# Side-chain swaps in a nanobody against a DUF2087 protein

A phenylalanine on one of the target's helices sat against a cluster of hydrophobic side chains from the nanobody's CDR2. The target was a DUF2087 domain-containing protein from Chloroflexota, and the binder was a 120-residue VHH. Every structure and binding verdict here came from computation, not experiment.

Target sequence: MRVVSLEINPSYYRKLFAQWTSNHPSLPEFPEDQKQRLVALHFVMMAFEEGVDYSEEDLNQGIRDRNLFATDHVQIRLSLINNGFLIQIKGSGTDSYRPSRLYLNKANWDPSIPGIS

Starting nanobody: EVQLVESGGGVVQPGRSLRLSCAASGFTFSLYLMHWVRQAPGKGLEWIGNILFDVPPNYNPSLKSLVTISRDDSTNTLYLQMNSLRAEDTAIYYCARINISEFNPDSGYWGKGTLVTVSS

In silico complex, binder last:
């Protein structure tokens, strides 16, 4: 039985970002396609360092800094959590958020893609 | 701390070309969408274009024939080449790292700008 075999190569990666950035000032809708969503969420994750726990404020700002879409940062944060990119750590007063690289196992990523190596 | 410093502005005659530079520091420049924006005297902000990675730049359609955006990630530098300059291109030119959905000076990171004056 084969594991999921999504392939993400540099030409696919470049085409997506060309499409997503071409309509300024109009923003594209967040991708519904599973493979495109994975790339879009990975792009957001490049704002965050593994091994660092982020406050909600810092996390939200990092998401806003990386957002290419009409979708707001709250919806993106929920998508990151629900898809295993981000671990929400419940605190006694305020929550914190820990990046996870486990999502990289959902596809075969070319090593030359930013943020993979 | 994020810093963006524009340079290359000055007085130039109509019809001439000018290349502006933006030196970036305090962040991993190669990973960010970068913009050029200008503001003519008494006018609002006008988006010129953006660039991300090695993907072809995007341009304001009204300026597309006059400008070229490039970047050199090895020197953390963003460039704006302007050709066939006209008096109406007189403006303060800014480089910016901004949220693509928020096009205002209170969001993101902006340089102080560099003044270009096109006059005979």
């Amino acid at each position: 039985m084969r594991v999921v075999s999504l392939e993400i190569n540099p030409s696919y990666y470049r085409k997506l970002f060309a499409q997503w950035t071409s309509n300024h000032p109009s923003l594209p809708e967040f991708p519904e396609d599973q493979k495109q969503r994975l790339v879009a969420l990975h792009f957001v994750m490049m704002a965050f360092e593994e091994g660092v726990d982020y406050s909600e404020e810092d996390l939200n700002q990092g998401i806003r800094d990386r957002n290419l879409f009409a979708t707001d940062h709250v919806q993106i944060r929920l998508s990151l959590i629900n898809n295993g990119f981000l671990i929400q750590i419940k605190g006694s007063g305020t929550d914190s958020y820990r990046p996870s690289r486990l999502y990289l196992n959902k596809a075969n990523w070319d090593p030359s893609i930013p943020g993979i190596s | 701390e994020v810093q963006l410093v524009e340079s290359g502005g000055g007085v130039v005659q109509p019809g001439r070309s000018l290349r502006l530079s933006c030196a970036a520091s305090g962040f991993t420049f190669s990973l960010y969408l970068m913009h050029w924006v200008r503001q003519a005297p008494g006018k609002g902000l006008e988006w010129i274009g953006n660039i991300l990675f090695d993907v072809p730049p995007n341009y304001n359609p009204s300026l597309k024939s006059l400008v070229t955006i490039s970047r050199d990630d090895s020197t953390n530098t963003l460039y704006l080449q302007m050709n066939s300059l006209r008096a109406e291109d007189t403006a303060i030119y800014y480089c910016a790292r901004i949220n693509i959905s928020e096009f205002n000076p209170d969001s993101g990171y902006w340089g102080k700008g560099t003044l270009v004056t096109v006059s005979s």

Numbering runs sequentially along each chain, with no antibody scheme. Each step made one swap in the incumbent, the best design up to that point.

## Step 1: aspartate in place of Asn99

With aspartate in place of Asn99 in CDR3, the incumbent was predicted to remain the far better binder. Asparagine had hydrogen-bonded to the backbone of target Arg64. Aspartate traded that bond for packing and a salt bridge with the same arginine, while binder Ser101 left target Leu27. A carboxylate cannot donate a hydrogen bond, which may have mattered more than the new charge pair.

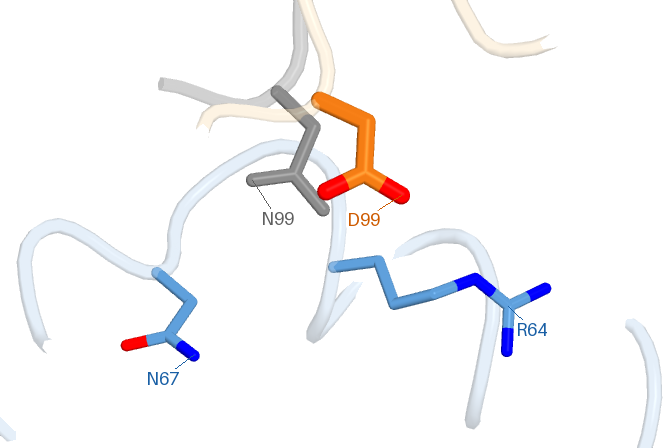
Aspartate (orange) in place of Asn99 (gray), with target Arg64 and Asn67 in blue. These views use one predicted model apiece and draw its polar contacts as dashes; the discussion ignores those that don't recur across predictions.

## Step 2: serine in place of Leu33

Honestly, serine in place of Leu33 looked like a large setback in the predictions. This CDR1 leucine only grazed target Thr21 and Leu68, yet the variant could not be placed reliably on the target. Such light contacts did not explain the loss, though the leucine may have supported the surrounding loops.

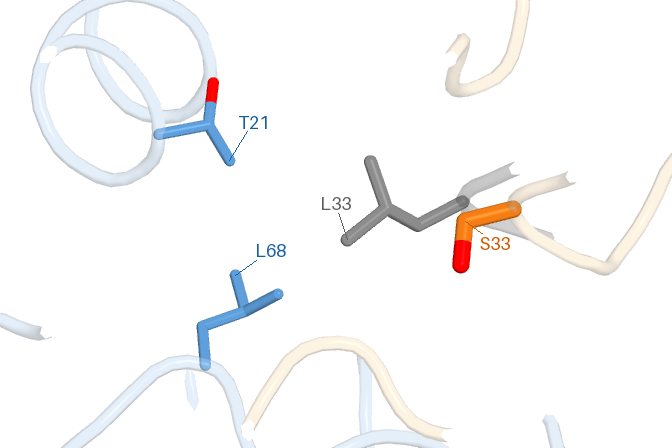
Serine in place of Leu33, with target Thr21 and Leu68.

## Step 3: isoleucine in place of Arg97

Computed binding with isoleucine in place of Arg97 was on par with the incumbent's, so the swap was not kept. CDR3's salt bridge to target Asp65 became simple packing. The binder gained contacts at target Thr21, His24 and Pro25 and lost others at Ser22, Leu27 and Leu68, possibly an even trade.

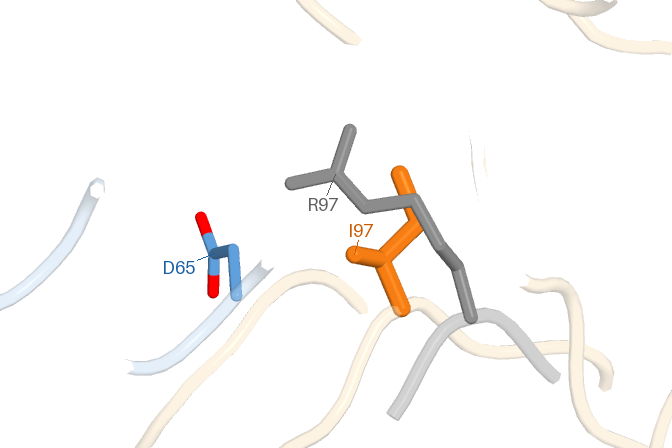
Isoleucine in place of Arg97, with target Asp65.

## Step 4: glycine in place of Leu31

Predicted binding with glycine in place of Leu31 worsened. This CDR1 position kept its backbone hydrogen bond to target Arg66, but had no side chain left to lie against target Met46. That hydrophobic contact appeared to be worth having.

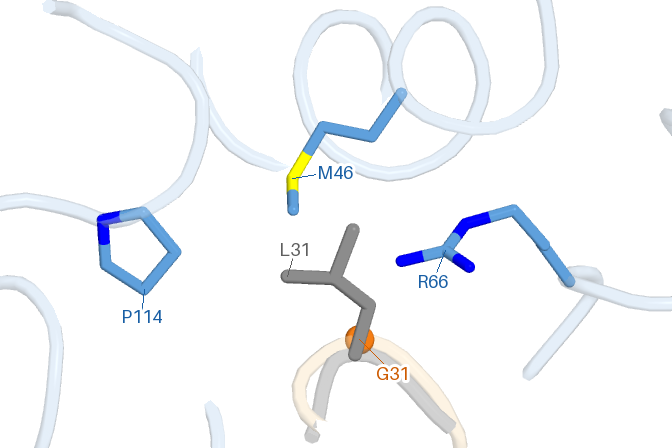
Glycine in place of Leu31, with target Met46, Arg66 and Pro114.

## Step 5: lysine in place of Leu31

With lysine in place of Leu31, modelled affinity fell relative to the incumbent. Lysine preserved leucine's contacts and added a hydrogen bond to the backbone of target Met46, although binder Ile100 lost target Leu68. Bringing a positive charge near target Arg66 plausibly cost more than the bond returned.

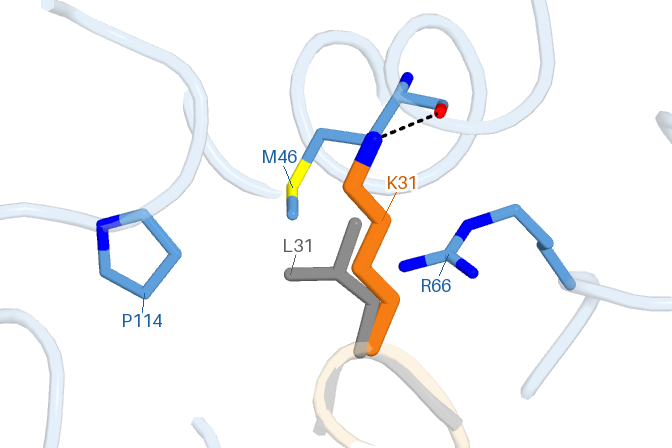
Lysine in place of Leu31, with target Met46, Arg66 and Pro114.

## Step 6: valine in place of Leu33

The nanobody with valine in place of Leu33 was expected to grip less tightly. Valine still brushed target Leu68 but no longer reached Thr21. Elsewhere, binder Leu31 came off target Met46 and binder Ser101 off target Leu27, suggesting that the shorter side chain let the loops shift.

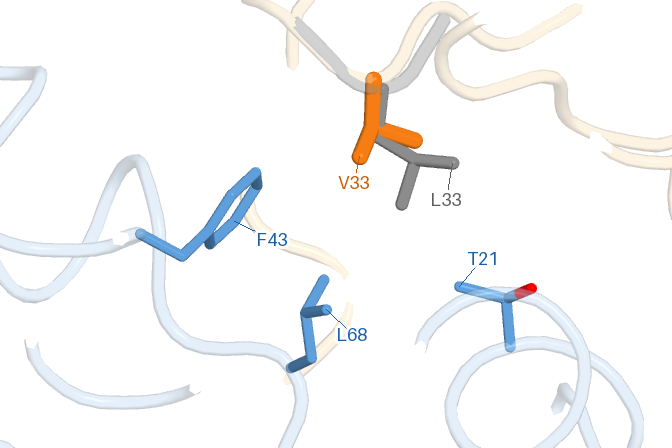
Valine in place of Leu33, with target Thr21, Phe43 and Leu68.

## Step 7: glutamate in place of Leu31

Glutamate in place of Leu31 was predicted to match the incumbent, which stayed. Glutamate retained the packing on target Met46 and the backbone bond to Arg66, and added a salt bridge to that arginine. Other contacts appeared at target Thr21, His24 and Pro25 and disappeared at Phe17, Leu27 and Leu68. Compared with lysine, this hinted that negative charge was easier to accommodate here.

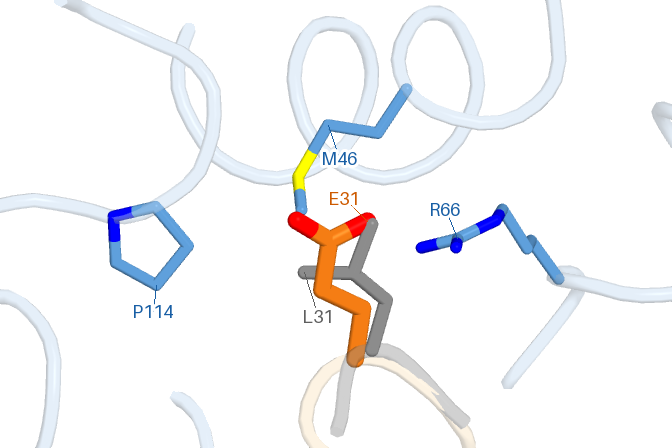
Glutamate in place of Leu31, with target Met46, Arg66 and Pro114.

## Step 8: phenylalanine in place of Leu33

Frankly, phenylalanine in place of Leu33 looked like a big move backward in the model. Leucine's faint contacts with target Thr21 and Leu68 gave way to a complex too uncertain to interpret. With smaller and larger residues both losing, the position seemed to need leucine's particular shape.

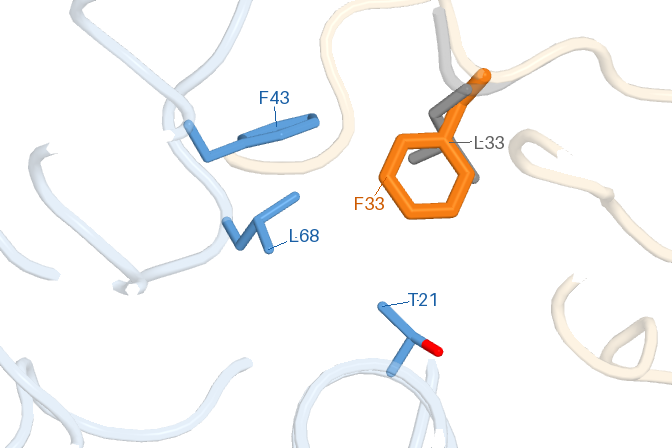
Phenylalanine in place of Leu33, with target Thr21, Phe43 and Leu68.

## Step 9: leucine in place of Asn99

With leucine in place of Asn99, computed binding was worse than the incumbent's. Leucine rested against target Arg64 and Asp65 but gave up the hydrogen bond to the Arg64 backbone. Nonpolar bulk was apparently a poor substitute on this polar stretch.

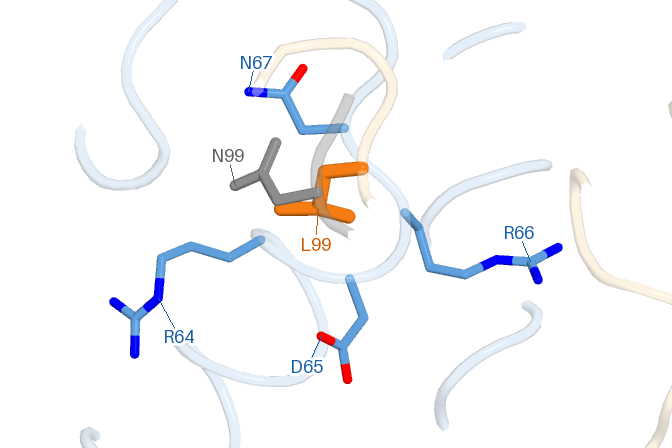
Leucine in place of Asn99, with target Arg64, Asp65, Arg66 and Asn67.

## Step 10: leucine in place of Asn58

Modelled binding with leucine in place of Asn58 worsened sharply. This CDR2 asparagine had hydrogen-bonded to both the backbone and the side chain of target Thr21 while touching Ser22. The variant gave no dependable binding arrangement, perhaps because leucine, though similar in size, could make neither bond.

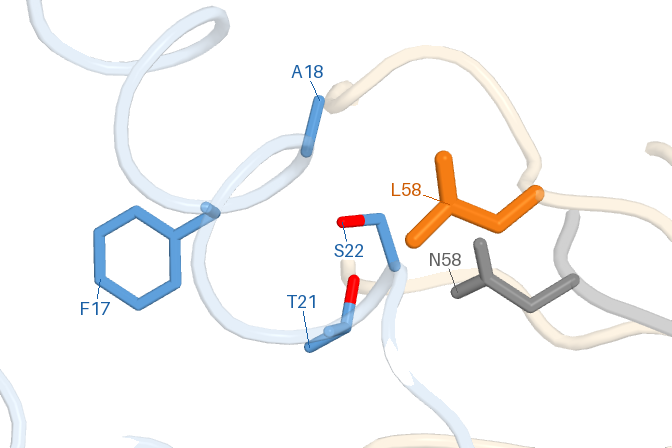
Leucine in place of Asn58, with target Phe17, Ala18, Thr21 and Ser22.

## Step 11: glycine in place of Phe53

For the variant with glycine in place of Phe53, predicted affinity dropped. The CDR2 ring had nestled among target Tyr13, Phe17, Phe43 and Pro114, whereas glycine made no lasting contact. Binder Leu31 also lost target Met46, and binder Val55 lost target Arg14. The ring probably both covered this aromatic patch and steadied its neighbours.

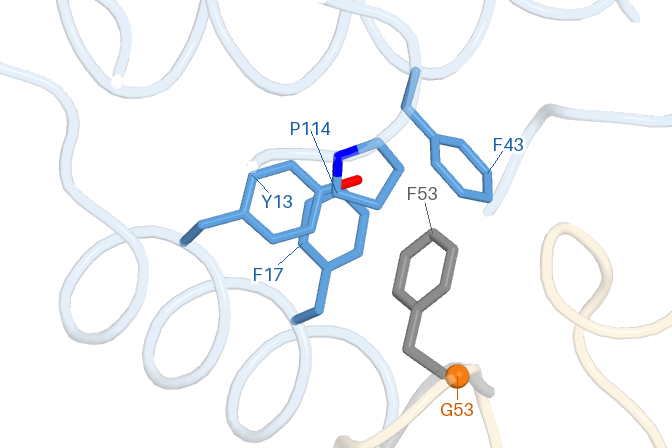
Glycine in place of Phe53, with target Tyr13, Phe17, Phe43 and Pro114.

## Step 12: arginine in place of Tyr32

The form with arginine in place of Tyr32 was computed to hold the target far less tightly. The CDR1 tyrosine had lain against target Arg66, and the variant had no trustworthy docked structure. Repulsion between the arginines was a reasonable guess, but no more than that.

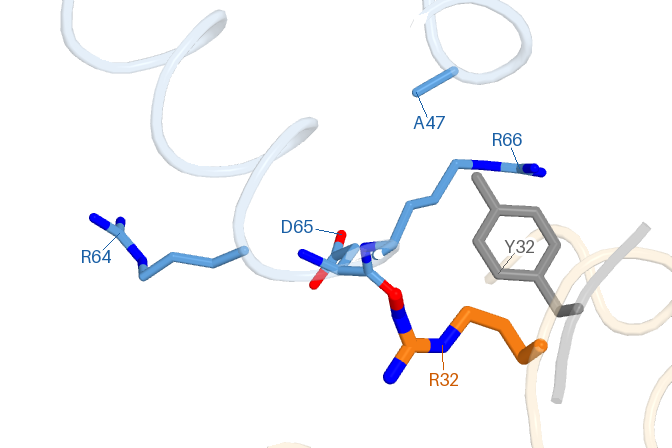
Arginine in place of Tyr32, with target Ala47, Arg64, Asp65 and Arg66.

## Step 13: arginine in place of Asn99

Arginine in place of Asn99 was predicted to outperform the incumbent, and the swap was carried forward. The bond to the target's Arg64 backbone gave way to bonds with the backbone of Asn67 and Phe69, though binder Ile100 lost target Leu68. Arginine is a long hydrogen-bond donor, so it likely offered this target loop something aspartate and leucine could not.

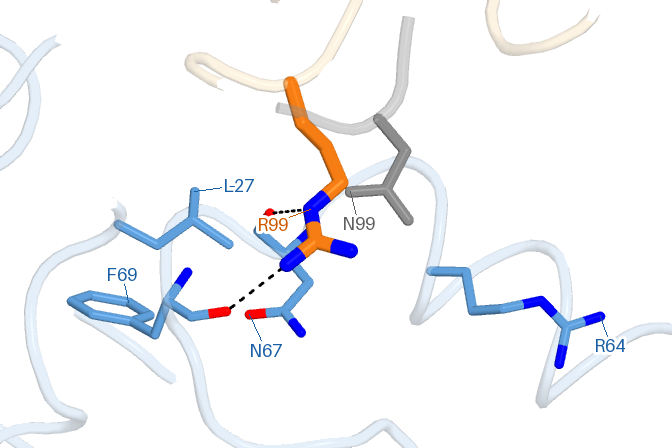
Arginine in place of Asn99, with target Leu27, Arg64, Asn67 and Phe69.

## Step 14: isoleucine in place of Leu31

Isoleucine in place of Leu31 honestly looked like an improvement in the predictions, and it joined Arg99 in the incumbent. It kept the contact with target Met46 and the backbone bond to Arg66, and now packed against Arg66 too. Branching closer to the backbone seemed to fit this surface better.

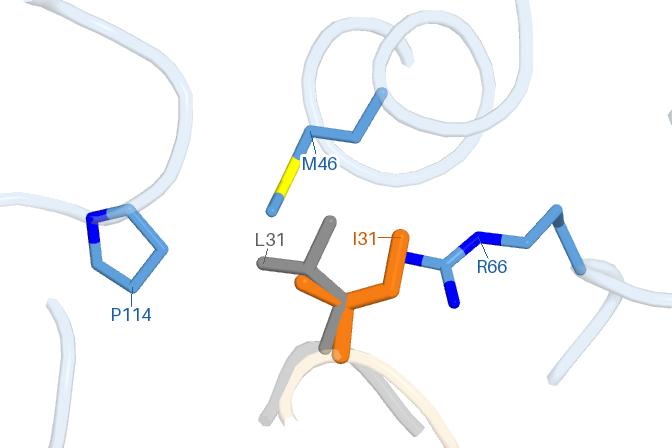
Isoleucine in place of Leu31, with target Met46, Arg66 and Pro114.

## Step 15: arginine in place of Asn58

Expected binding with arginine in place of Asn58 was worse than the new incumbent's. Arginine touched target Ala18 and Ser22 and bonded to the Ala18 backbone, but abandoned asparagine's bonds to Thr21. Binder Leu33, Asn50 and Leu52 also lost contacts they had by then made with that threonine. As in step 10, the compact amide seemed hard to replace.

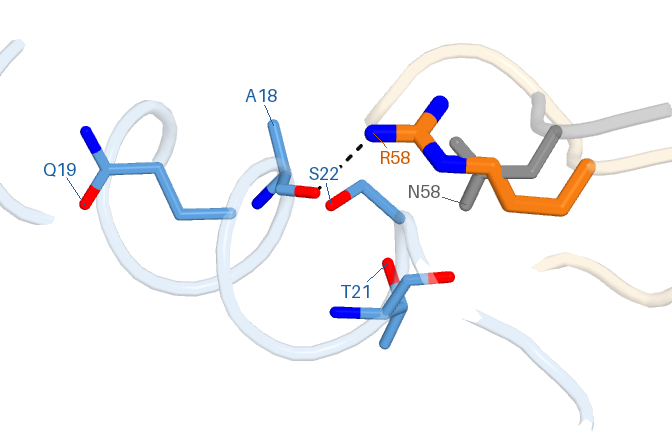
Arginine in place of Asn58, with target Ala18, Gln19, Thr21 and Ser22.

## Step 16: glutamate in place of Arg99

Computed binding with glutamate in place of Arg99 weakened. The bonds to the target's Asn67 and Phe69 backbone were exchanged for packing and a salt bridge with Arg64, close to the like charge of Asp65. Binder Ile100 regained target Leu68, while contacts with target Thr21 were lost. As with aspartate, a salt bridge apparently did not make up for a missing donor.

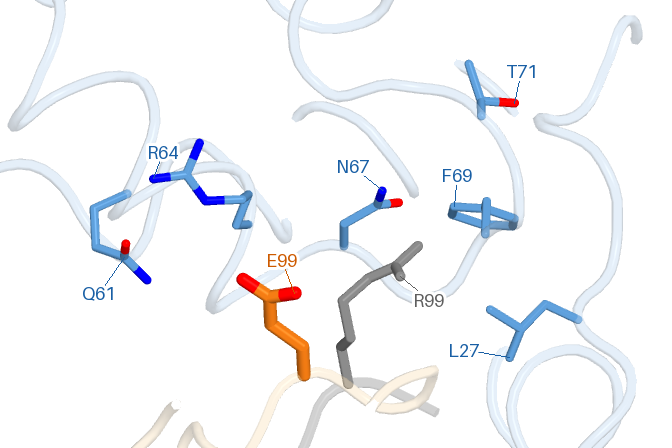
Glutamate in place of Arg99, with target residues including Arg64, Asn67 and Phe69.

## Step 17: glycine in place of Ser101

With glycine in place of Ser101, predicted affinity rose, and the variant became the incumbent. By then this CDR3 serine only skimmed target Pro25 and Ser26, and glycine similarly skimmed His24 and Pro25. Binder Leu33, Asn50 and Leu52 lost their contacts with target Thr21, so the contacts did not explain the gain. Glycine may have let the loop settle more comfortably.

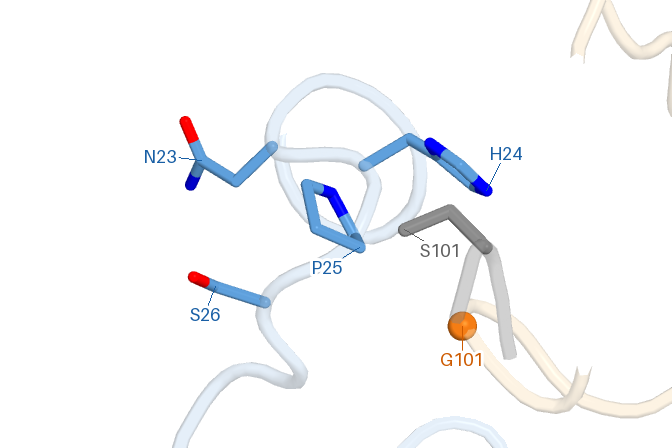
Glycine in place of Ser101, with target Asn23, His24, Pro25 and Ser26.

## Step 18: isoleucine in place of Val55

The nanobody with isoleucine in place of Val55 was modelled to grip about as tightly, so valine stayed. Either residue at this CDR2 position lay against target Arg14, Phe17 and Ala18, and the extra carbon found no new partner.

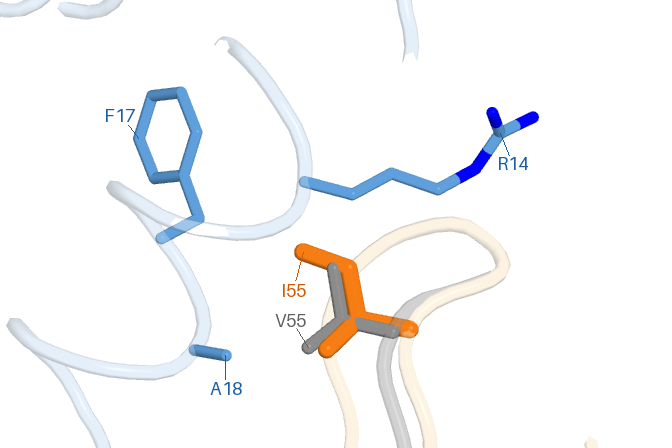
Isoleucine in place of Val55, with target Arg14, Phe17 and Ala18.

## The resulting design

The best design carried isoleucine in place of Leu31, arginine in place of Asn99 and glycine in place of Ser101. It was predicted to bind far better than the starting nanobody, with a confidently modelled interface.

Final nanobody: EVQLVESGGGVVQPGRSLRLSCAASGFTFSIYLMHWVRQAPGKGLEWIGNILFDVPPNYNPSLKSLVTISRDDSTNTLYLQMNSLRAEDTAIYYCARIRIGEFNPDSGYWGKGTLVTVSS

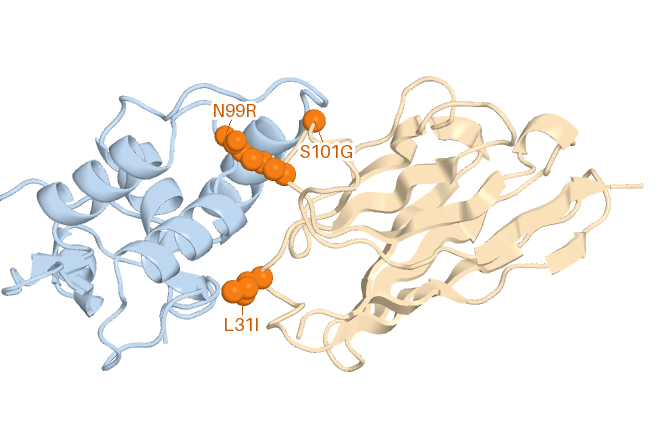
The whole final complex, with the target pale blue, the binder pale orange and the changed side chains as orange spheres.

## What this target wanted

In CDR2, the predictions favored an aromatic ring at binder position 53, against target Tyr13, Phe17, Phe43 and Pro114, and asparagine at 58 to hydrogen-bond with target Thr21. Valine and isoleucine served equally at 55. Binder Leu52 on the aromatic patch and Asp54, paired with target Arg14, were part of the interface but were never varied.

In CDR1, they favored isoleucine at 31 against target Met46 and Arg66, with Tyr32 and Leu33 left alone. In CDR3, they favored arginine at 99, reaching the target's loop backbone, and glycine at 101. The salt bridge from binder Arg97 could be traded for isoleucine packing at little predicted cost.

The swaps to avoid, by the same predictions, were positive charges at 31 or 32 near target Arg66, acids or leucine at 99, glycine at 31 or 53, leucine or arginine at 58, and resizing Leu33, however little it touched the target.